# Nanobody substitutions against an Eggerthellaceae transcriptional regulator

The site on this target, a predicted transcriptional regulator from Eggerthellaceae, mixes charged side chains, nonpolar patches and exposed backbone where helices run into loops. A binder has to cover the nonpolar surface without leaving the neighboring polar groups cut off from both water and hydrogen-bond partners. Every structure and binding outcome here is a prediction from a modeled interface, and none is measured.

Target sequence, possibly one domain of the protein: MDIRKALGLRIKELREERDLPQRAFAEASGLDRSYLAAIENGQINVGIKTVERIAAGFGISVEQLFKGI

Starting nanobody (VHH): QVQLVESGGGLVQAGGSLRLSCAASGFTSSHVLMNWFRRAPGKEREFVAAIVWGGGIKFYTDSVQGRFTISRDHAKNTVSLQMNSLRPEDTAVYYCAAFILRGDRLYKYWGQGTRVTVSA

A model of the two together, with the target as the first chain:
């Protein structure tokens, strides 16, 4: 599986498990909603700063964000 | 064991304000998301707001953005929801929830709920 698709799926799973709406998560992470949607669908490369913001939004480490990838 | 007790519900006129509080105990993890959900009569429970316990990042559903403020107090081990500009549509039982990551598993704990009624 492409690493972009693997990370996107992981982010979507973590978000949905917590019942967080995509728009709410994007706003809290300082991301445009369409940009977060593209990330979750594995459509773009994600910069390391954005990875940090996403992990912080879940209250987990970057290591935990990448678990299973 | 995790326990969550909500308080602060009641009857308020439209346009008014109410502050909900949730006393939390029994968790030791740093990976905690504290939440408010609500269930209106005849409807499914829906997400309202959340706060990352450690870092303080806040989340709101669209219909409450700008009107509700979630906050936490580490010293009192509480989470609060300040609800301003209340509307009849905000009438619901409000539930505090703690989502706690332990290892690879997310555990969800729920309070008993507190009723909020907003009269026209």
């Amino acid at each position: 599986m492409d690493i972009r698709k693997a990370l996107g799926l992981r982010i979507k799973e973590l978000r949905e498990e917590r019942d967080l709406p995509q728009r709410a998560f994007a706003e809290a992470s300082g991301l445009d909603r369409s940009y977060l949607a593209a990330i979750e669908n594995g459509q773009i490369n994600v910069g390391i700063k954005t990875v940090e913001r996403i992990a912080a939004g879940f209250g987990i480490s970057v290591e935990q964000l990448f678990k299973g990838i | 064991q995790v326990q969550l007790v909500e308080s602060g519900g009641g009857l308020v006129q439209a346009g008014g304000s109410l502050r909900l509080s949730c006393a939390a105990s029994g968790f030791t993890s740093s990976h905690v998301l504290m939440n408010w959900f609500r269930r209106a009569p005849g409807k499914e429970r829906e997400f309202v707001a959340a706060i990352v316990w450690g870092g303080g990042i806040k989340f709101y559903t669209d219909s409450v953005q700008g009107r509700f403020t979630i906050s936490r107090d580490h010293a009192k081990n509480t989470v609060s929801l300040q609800m301003n500009s209340l509307r009849p549509e905000d009438t619901a039982v409000y539930y505090c929830a703690a989502f706690i990551l332990r290892g690879d598993r997310l555990y969800k704990y729920w309070g008993q709920g507190t009723r909020v009624t907003v009269s026209a």

Residues are numbered sequentially along each chain, without an antibody numbering scheme.

In the starting model, binder Leu33, Phe47 and Phe59 gather around target Leu20, while binder Phe99 and Leu106 lie against target Arg18. Binder Asp62, Asp104 and Lys108 form salt bridges with target Arg23, Lys67 and Asp19, respectively. Each mutant is compared with the parent sequence, meaning the best design up to that point.

Mutant 1. A50L, in CDR2, sharply decreases predicted affinity. Binder Ala50 only grazes target Leu20, and with leucine in its place the complex cannot be modeled reliably. A light contact need not mean spare room, and the larger side chain may crowd the residues already surrounding target Leu20. Alanine stays.

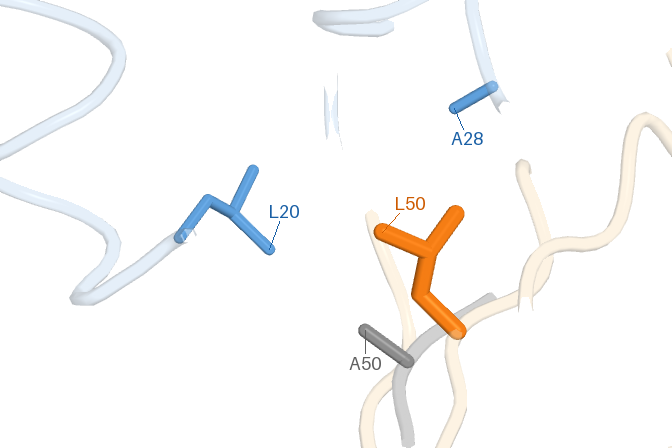
A50L beside target Leu20 and Ala28, with the old side chain in gray, the new one in orange and target residues in blue. Each close-up shows one of several predicted models, with close polar atoms joined by dashes; some don't hold up in repeat predictions, and the text doesn't count them.

Mutant 2. With H31N in CDR1, the nanobody is predicted to bind much more weakly. Binder His31 hydrogen-bonds to the backbone of Gly59 in a target loop, whereas asparagine merely brushes target Gly59 and Gln64. Both side chains can form hydrogen bonds, but the shorter asparagine probably lacks the reach for this one. Histidine is retained.

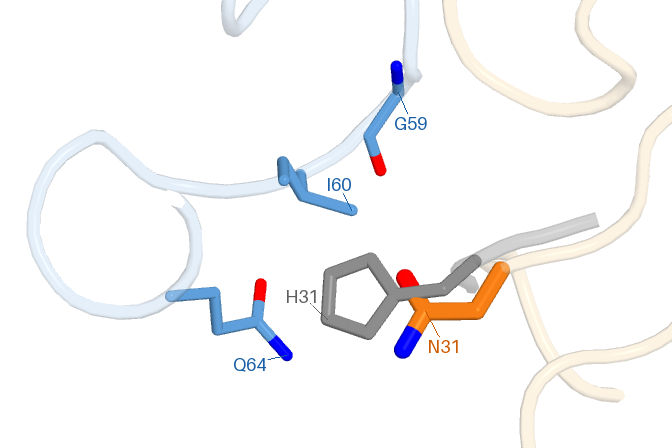
H31N with target Gly59, Ile60 and Gln64.

Mutant 3. L106R, in CDR3, decreases predicted affinity. Binder Leu106 rests against Glu17 and Arg18 on a target helix. Arginine forms salt bridges with target Glu13 and Glu17, but leaves target Arg18 and approaches the like charge of target Arg10. Elsewhere, binder Asn35 gains a hydrogen bond to the target Arg18 backbone, and binder Leu101 meets target Ile60. Repulsion and lost packing plausibly outweigh these gains, and the parent sequence stands.

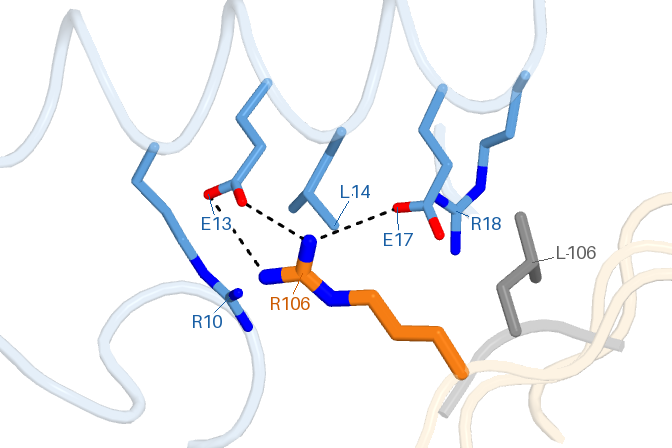
L106R among target Arg10, Glu13, Leu14, Glu17 and Arg18.

Mutant 4. The L106I mutant is predicted to bind far more weakly. Where leucine fits against target Glu17 and Arg18, its isomer yields no dependable binding arrangement. Size and hydrophobicity hardly change, so shape is the likely cause: isoleucine branches at the beta carbon, one atom closer to the backbone.

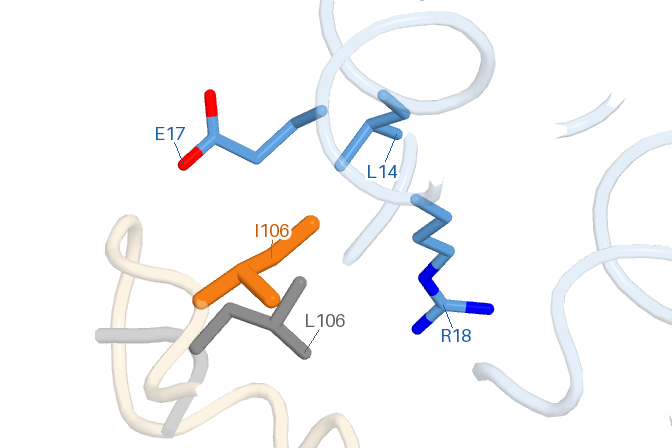
L106I near target Leu14, Glu17 and Arg18.

Mutant 5. With L106V, predicted affinity decreases steeply. Valine still contacts target Glu17 and Arg18, but nearby binder Asp104 loses its salt bridge to target Lys67. Valine is also beta-branched and may shift CDR3 enough to disturb a neighbor while keeping its own partners. Leucine remains in the parent sequence.

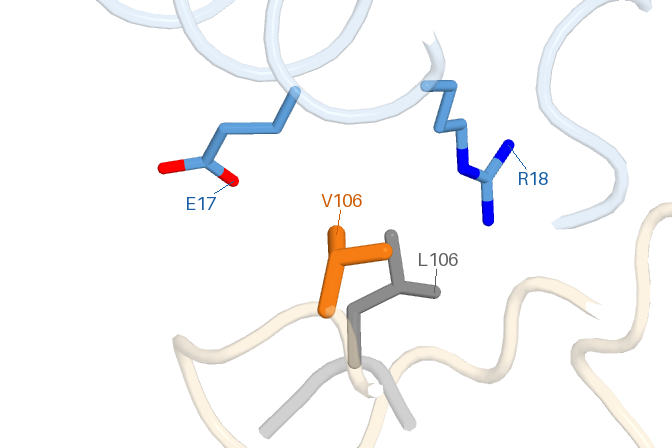
L106V alongside target Glu17 and Arg18.

Mutant 6. V52N, in CDR2, greatly decreases predicted affinity. Binder Val52 sits against target Gly59, and the asparagine mutant cannot be placed on the target with confidence. An amide here might give up its water without finding a partner, although no reliable structure supports that reading. Valine is kept.

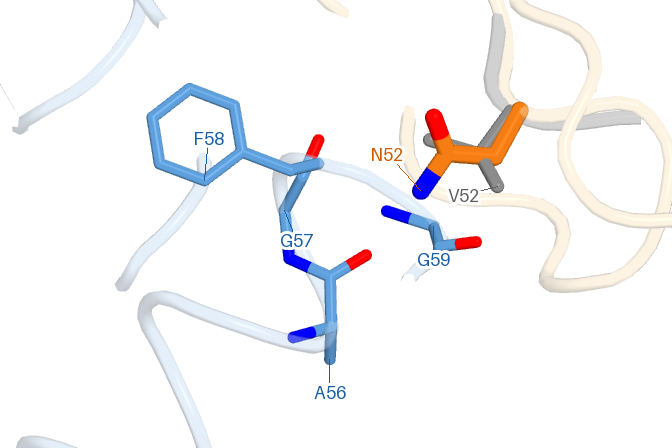
V52N overlaid on the pose of the parent sequence, with target Ala56, Gly57, Phe58 and Gly59.

Mutant 7. The CDR2 substitution I57L gives a mutant predicted to bind more weakly. Binder Ile57 contacts target Ala56, while leucine contacts target Ala28 instead. Either pairing puts a hydrocarbon side chain against a helical alanine, so the contacts alone say little about why isoleucine is preferred. The parent sequence is unchanged.

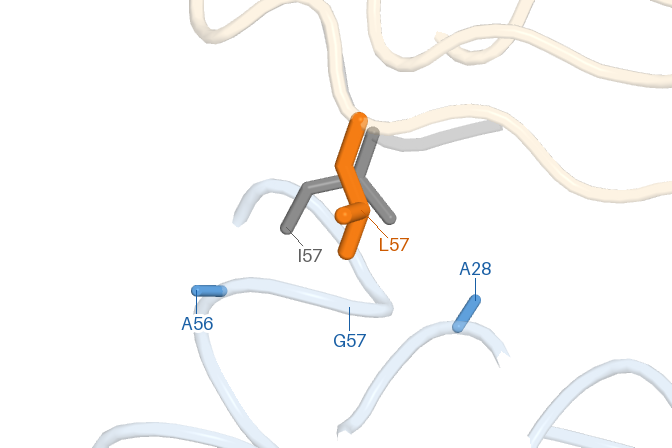
I57L with target Ala28, Ala56 and Gly57.

Mutant 8. For L106Y, predicted affinity decreases by a wide margin. The model offers no trustworthy arrangement to compare with leucine's packing against target Glu17 and Arg18. A long, rigid aromatic side chain may be hard to accommodate in the same space, and the substitution is set aside.

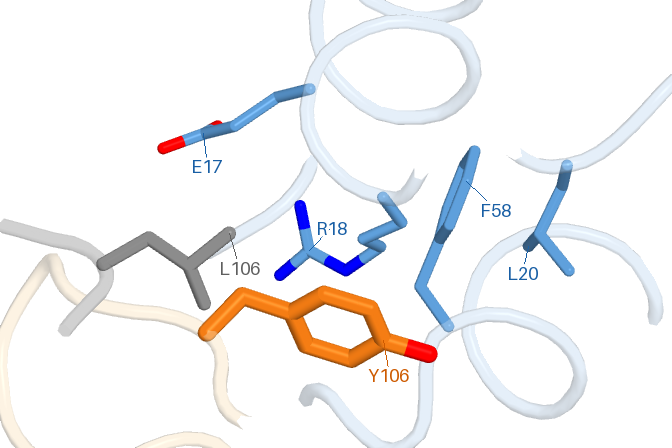
L106Y amid target Glu17, Arg18, Leu20 and Phe58.

Mutant 9. Carrying L106Q, the nanobody is predicted to bind much more weakly. Glutamine trades the packing against target Glu17 and Arg18 for a hydrogen bond to that arginine. Binder Asn35 and Leu101 gain the same contacts as in L106R, but binder Lys108 loses its salt bridge to target Asp19. The gains apparently cannot repay the loss of both nonpolar contact and a charge pair, so leucine stays.

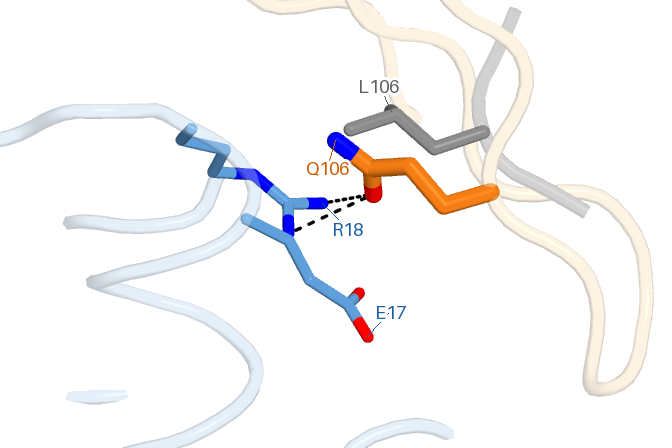
L106Q next to target Glu17 and Arg18.

Mutant 10. G55N, in CDR2, sharply increases predicted affinity. Binder Gly55 has no persistent contact with the target, whereas asparagine hydrogen-bonds to the backbone of target Ala56. Carbonyls near the end of a helix often lack partners within it, and the amide probably supplies one without sacrificing an existing contact. This mutant becomes the parent sequence.

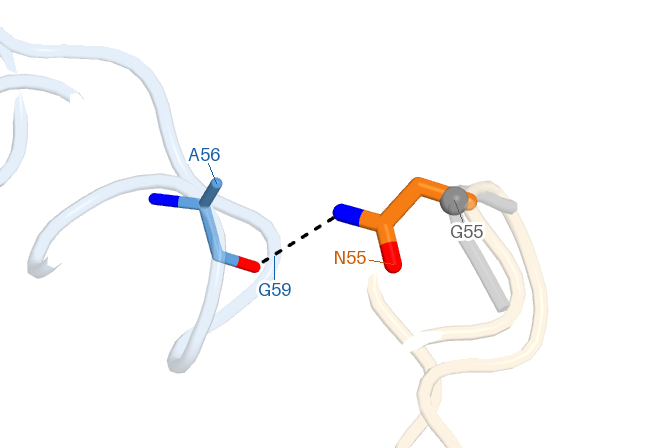
G55N beside target Ala56 and Gly59.

Mutant 11. With K108H in CDR3, predicted affinity decreases greatly from that of the new parent sequence. Binder Lys108 makes both a hydrogen bond to the target Glu17 backbone and a salt bridge with target Asp19. The histidine mutant has no well-defined placement. Being shorter and mostly uncharged at neutral pH, histidine is unlikely to do both jobs.

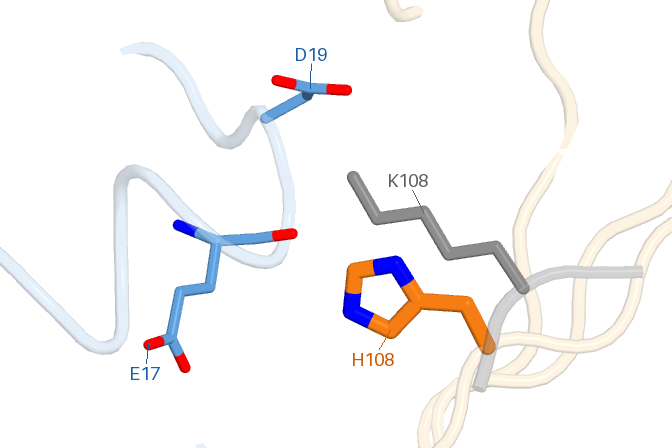
K108H with target Glu17 and Asp19.

Mutant 12. L106Y, now on the parent sequence containing Asn55, is predicted to bind far more weakly. Tyrosine lies against target Arg18 and hydrogen-bonds to it, but gives up leucine's contact with target Glu17. Binder Lys108 also loses its hydrogen bond to the backbone of that glutamate. The ring seems to engage one target residue at the expense of the next, and it is not carried forward.

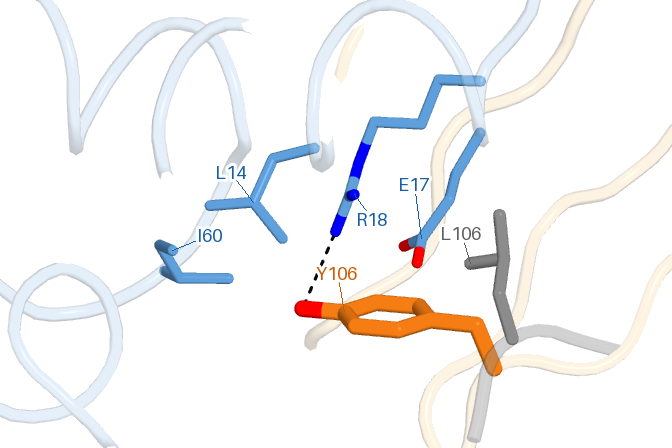
L106Y near target Leu14, Glu17, Arg18 and Ile60.

Mutant 13. Repeating I57L in the presence of binder Asn55 decreases predicted affinity. This time leucine keeps isoleucine's contact with target Ala56, so the change of partner in mutant 7 cannot explain both results. A finer preference for isoleucine's shape is possible, but the contacts do not settle it. Isoleucine stays.

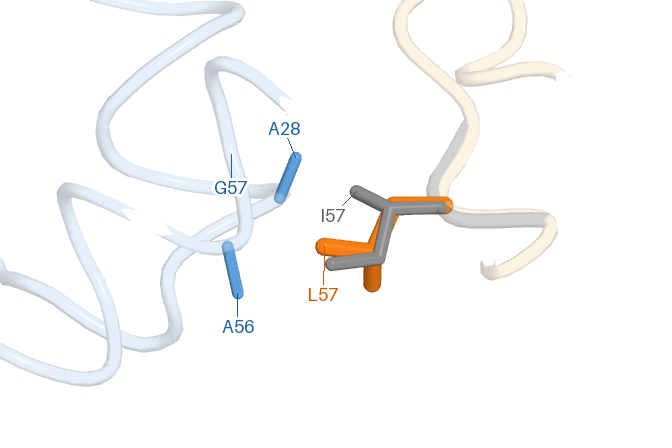
I57L alongside target Ala28, Ala56 and Gly57.

Mutant 14. The CDR3 mutant F99L is predicted to bind much more weakly. Leucine touches target Arg18 as phenylalanine does, while binder Phe59 loses contact with target Ala24. An aromatic ring offers arginine a broad face and a possible cation–π interaction, which leucine cannot provide. That difference may account for the result, and the ring is retained.

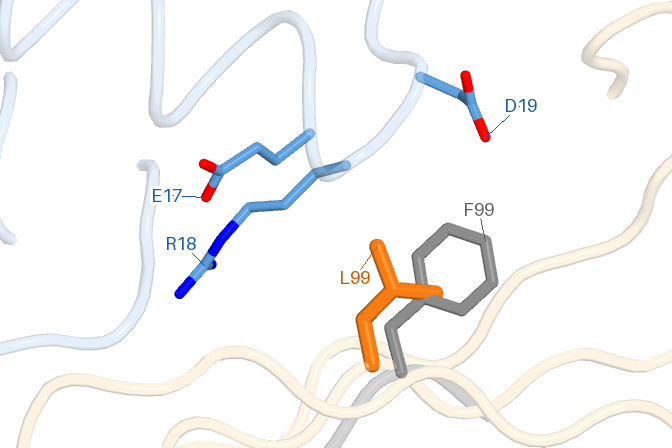
F99L with target Glu17, Arg18 and Asp19.

Mutant 15. Predicted affinity decreases with F59Y in CDR2. Binder Phe59 covers a largely nonpolar patch formed by target Leu20, Ala24, Phe25, Ala28 and Gly57. Tyrosine keeps these contacts and adds a hydrogen bond to the target Gly57 backbone. Removing water from the hydroxyl in such surroundings may cost more than the bond returns. The parent sequence keeps phenylalanine.

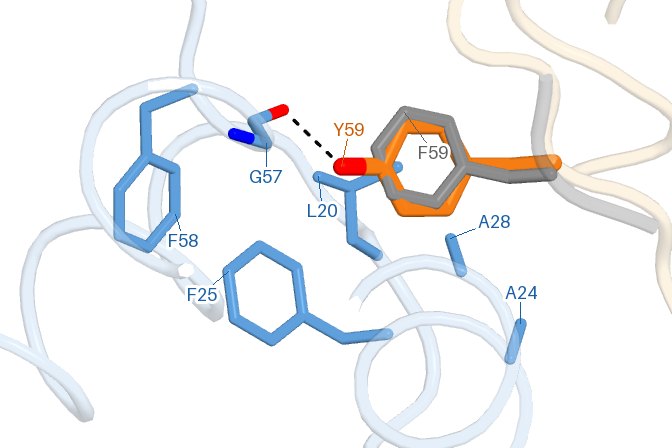
F59Y among target Leu20, Ala24, Phe25, Ala28, Gly57 and Phe58.

Mutant 16. K108G brings a large decrease in predicted affinity. Glycine removes the side chain that links the target Glu17 backbone and target Asp19, and no credible complex emerges. Together with K108H, this suggests that the position depends on lysine's reach and positive charge, though glycine may also loosen CDR3. Lysine stays.

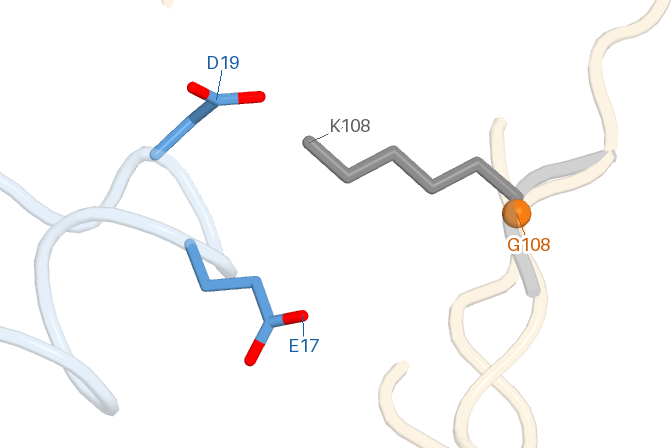
K108G superimposed on the pose of the parent sequence, with target Glu17 and Asp19.

Mutant 17. With L106A, the nanobody is predicted to bind more weakly. Leucine's packing against target Glu17 and Arg18 dwindles to a glancing contact with the glutamate. Binder Phe99 now reaches target Glu17, and binder Asn35 hydrogen-bonds to the target Arg18 backbone. The penalty is milder than for valine, isoleucine or tyrosine, perhaps because neighbors adjust more easily to a gap than to an ill-fitting shape. Leucine is still preferred.

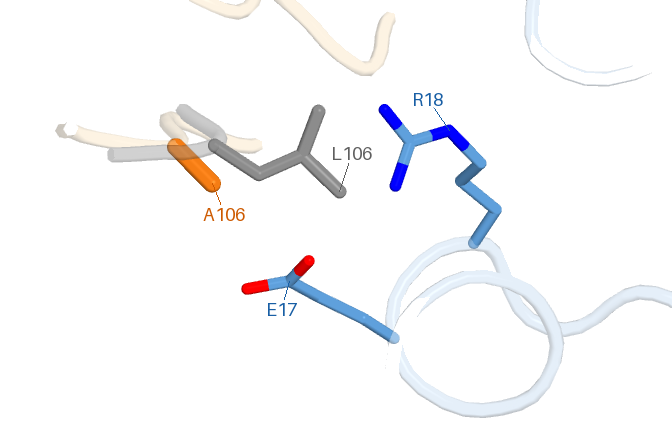
L106A beside target Glu17 and Arg18.

Mutant 18. N55D steeply decreases predicted affinity. Binder Asn55 hydrogen-bonds to the target Ala56 backbone, while the placement of the aspartate mutant is too uncertain to interpret. Aspartate has nearly the same shape but is negatively charged and has no side-chain donor. The result fits the idea that asparagine donates to a backbone carbonyl, and asparagine is kept.

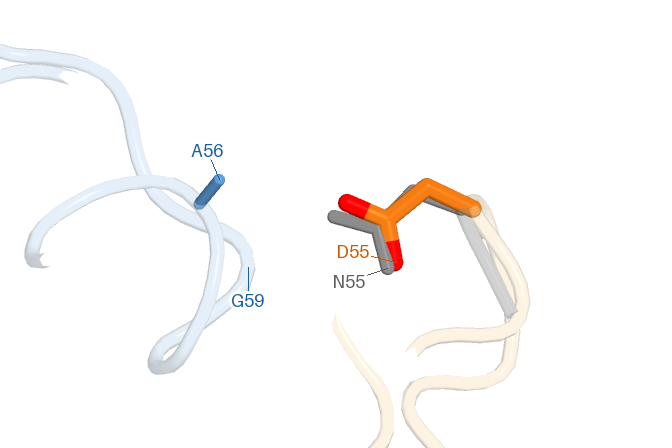
N55D laid over the pose of the parent sequence, with target Ala56 and Gly59.

Mutant 19. The F99Y mutant is predicted to bind more tightly. Tyrosine preserves the ring's contact with target Arg18 and extends to target Asp19, adding both packing and a hydrogen bond. In contrast to F59Y, the hydroxyl meets a charged loop residue, which probably compensates better for lost water. The substitution is carried forward.

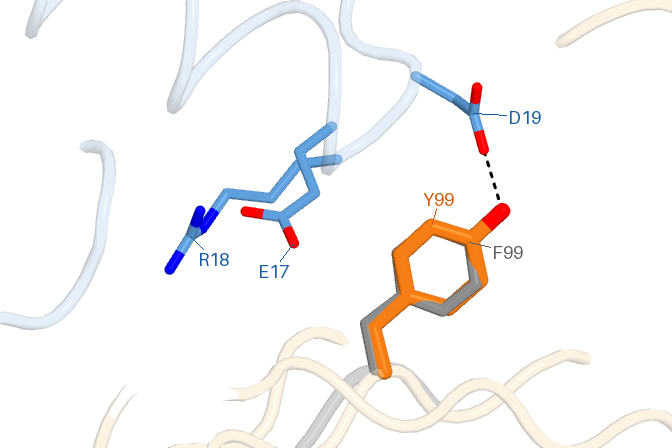
F99Y next to target Glu17, Arg18 and Asp19.

The best design of the series combines G55N and F99Y. Its interface is modeled with confidence, and it is predicted to bind far more tightly than the starting nanobody.

Final sequence: QVQLVESGGGLVQAGGSLRLSCAASGFTSSHVLMNWFRRAPGKEREFVAAIVWGNGIKFYTDSVQGRFTISRDHAKNTVSLQMNSLRPEDTAVYYCAAYILRGDRLYKYWGQGTRVTVSA

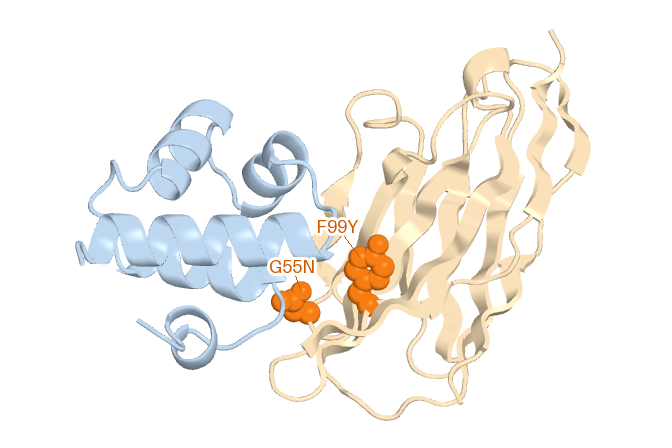
The whole final complex, with the target in pale blue, the binder in pale orange and the side chains that differ from the start as orange spheres.

Along target Glu17, Arg18 and Asp19, the predictions favor a closely fitted set of CDR3 side chains. Binder position 99 does best with an aromatic ring, particularly tyrosine, which also bonds to the aspartate. Position 108 calls for the length and charge of lysine. Position 106 prefers leucine to every alternative tried, a reminder that charged target residues also present hydrocarbon surface.

Around target Leu20, the models favor phenylalanine at binder position 59 and a small alanine at 50. Along target Ala56 to Gly59, they favor backbone hydrogen bonds from binder His31 and Asn55, with nonpolar Ile57 alongside. Valine is preferred to asparagine at binder position 52, although its direct contact is absent from the final model. Binder Leu33, Phe37, Phe47, Asp62 and Asp104 complete the interface, but their preferences are untested.

The predictions argue against added bulk at binder position 50, a negative charge at 55, a hydroxyl at 59, and shorter side chains at 31 or 108. They also disfavor exchanging leucine and isoleucine at 57 or 106. An added hydrogen bond is favored on this target when it suits its surroundings and leaves the existing packing and charge pairs in place.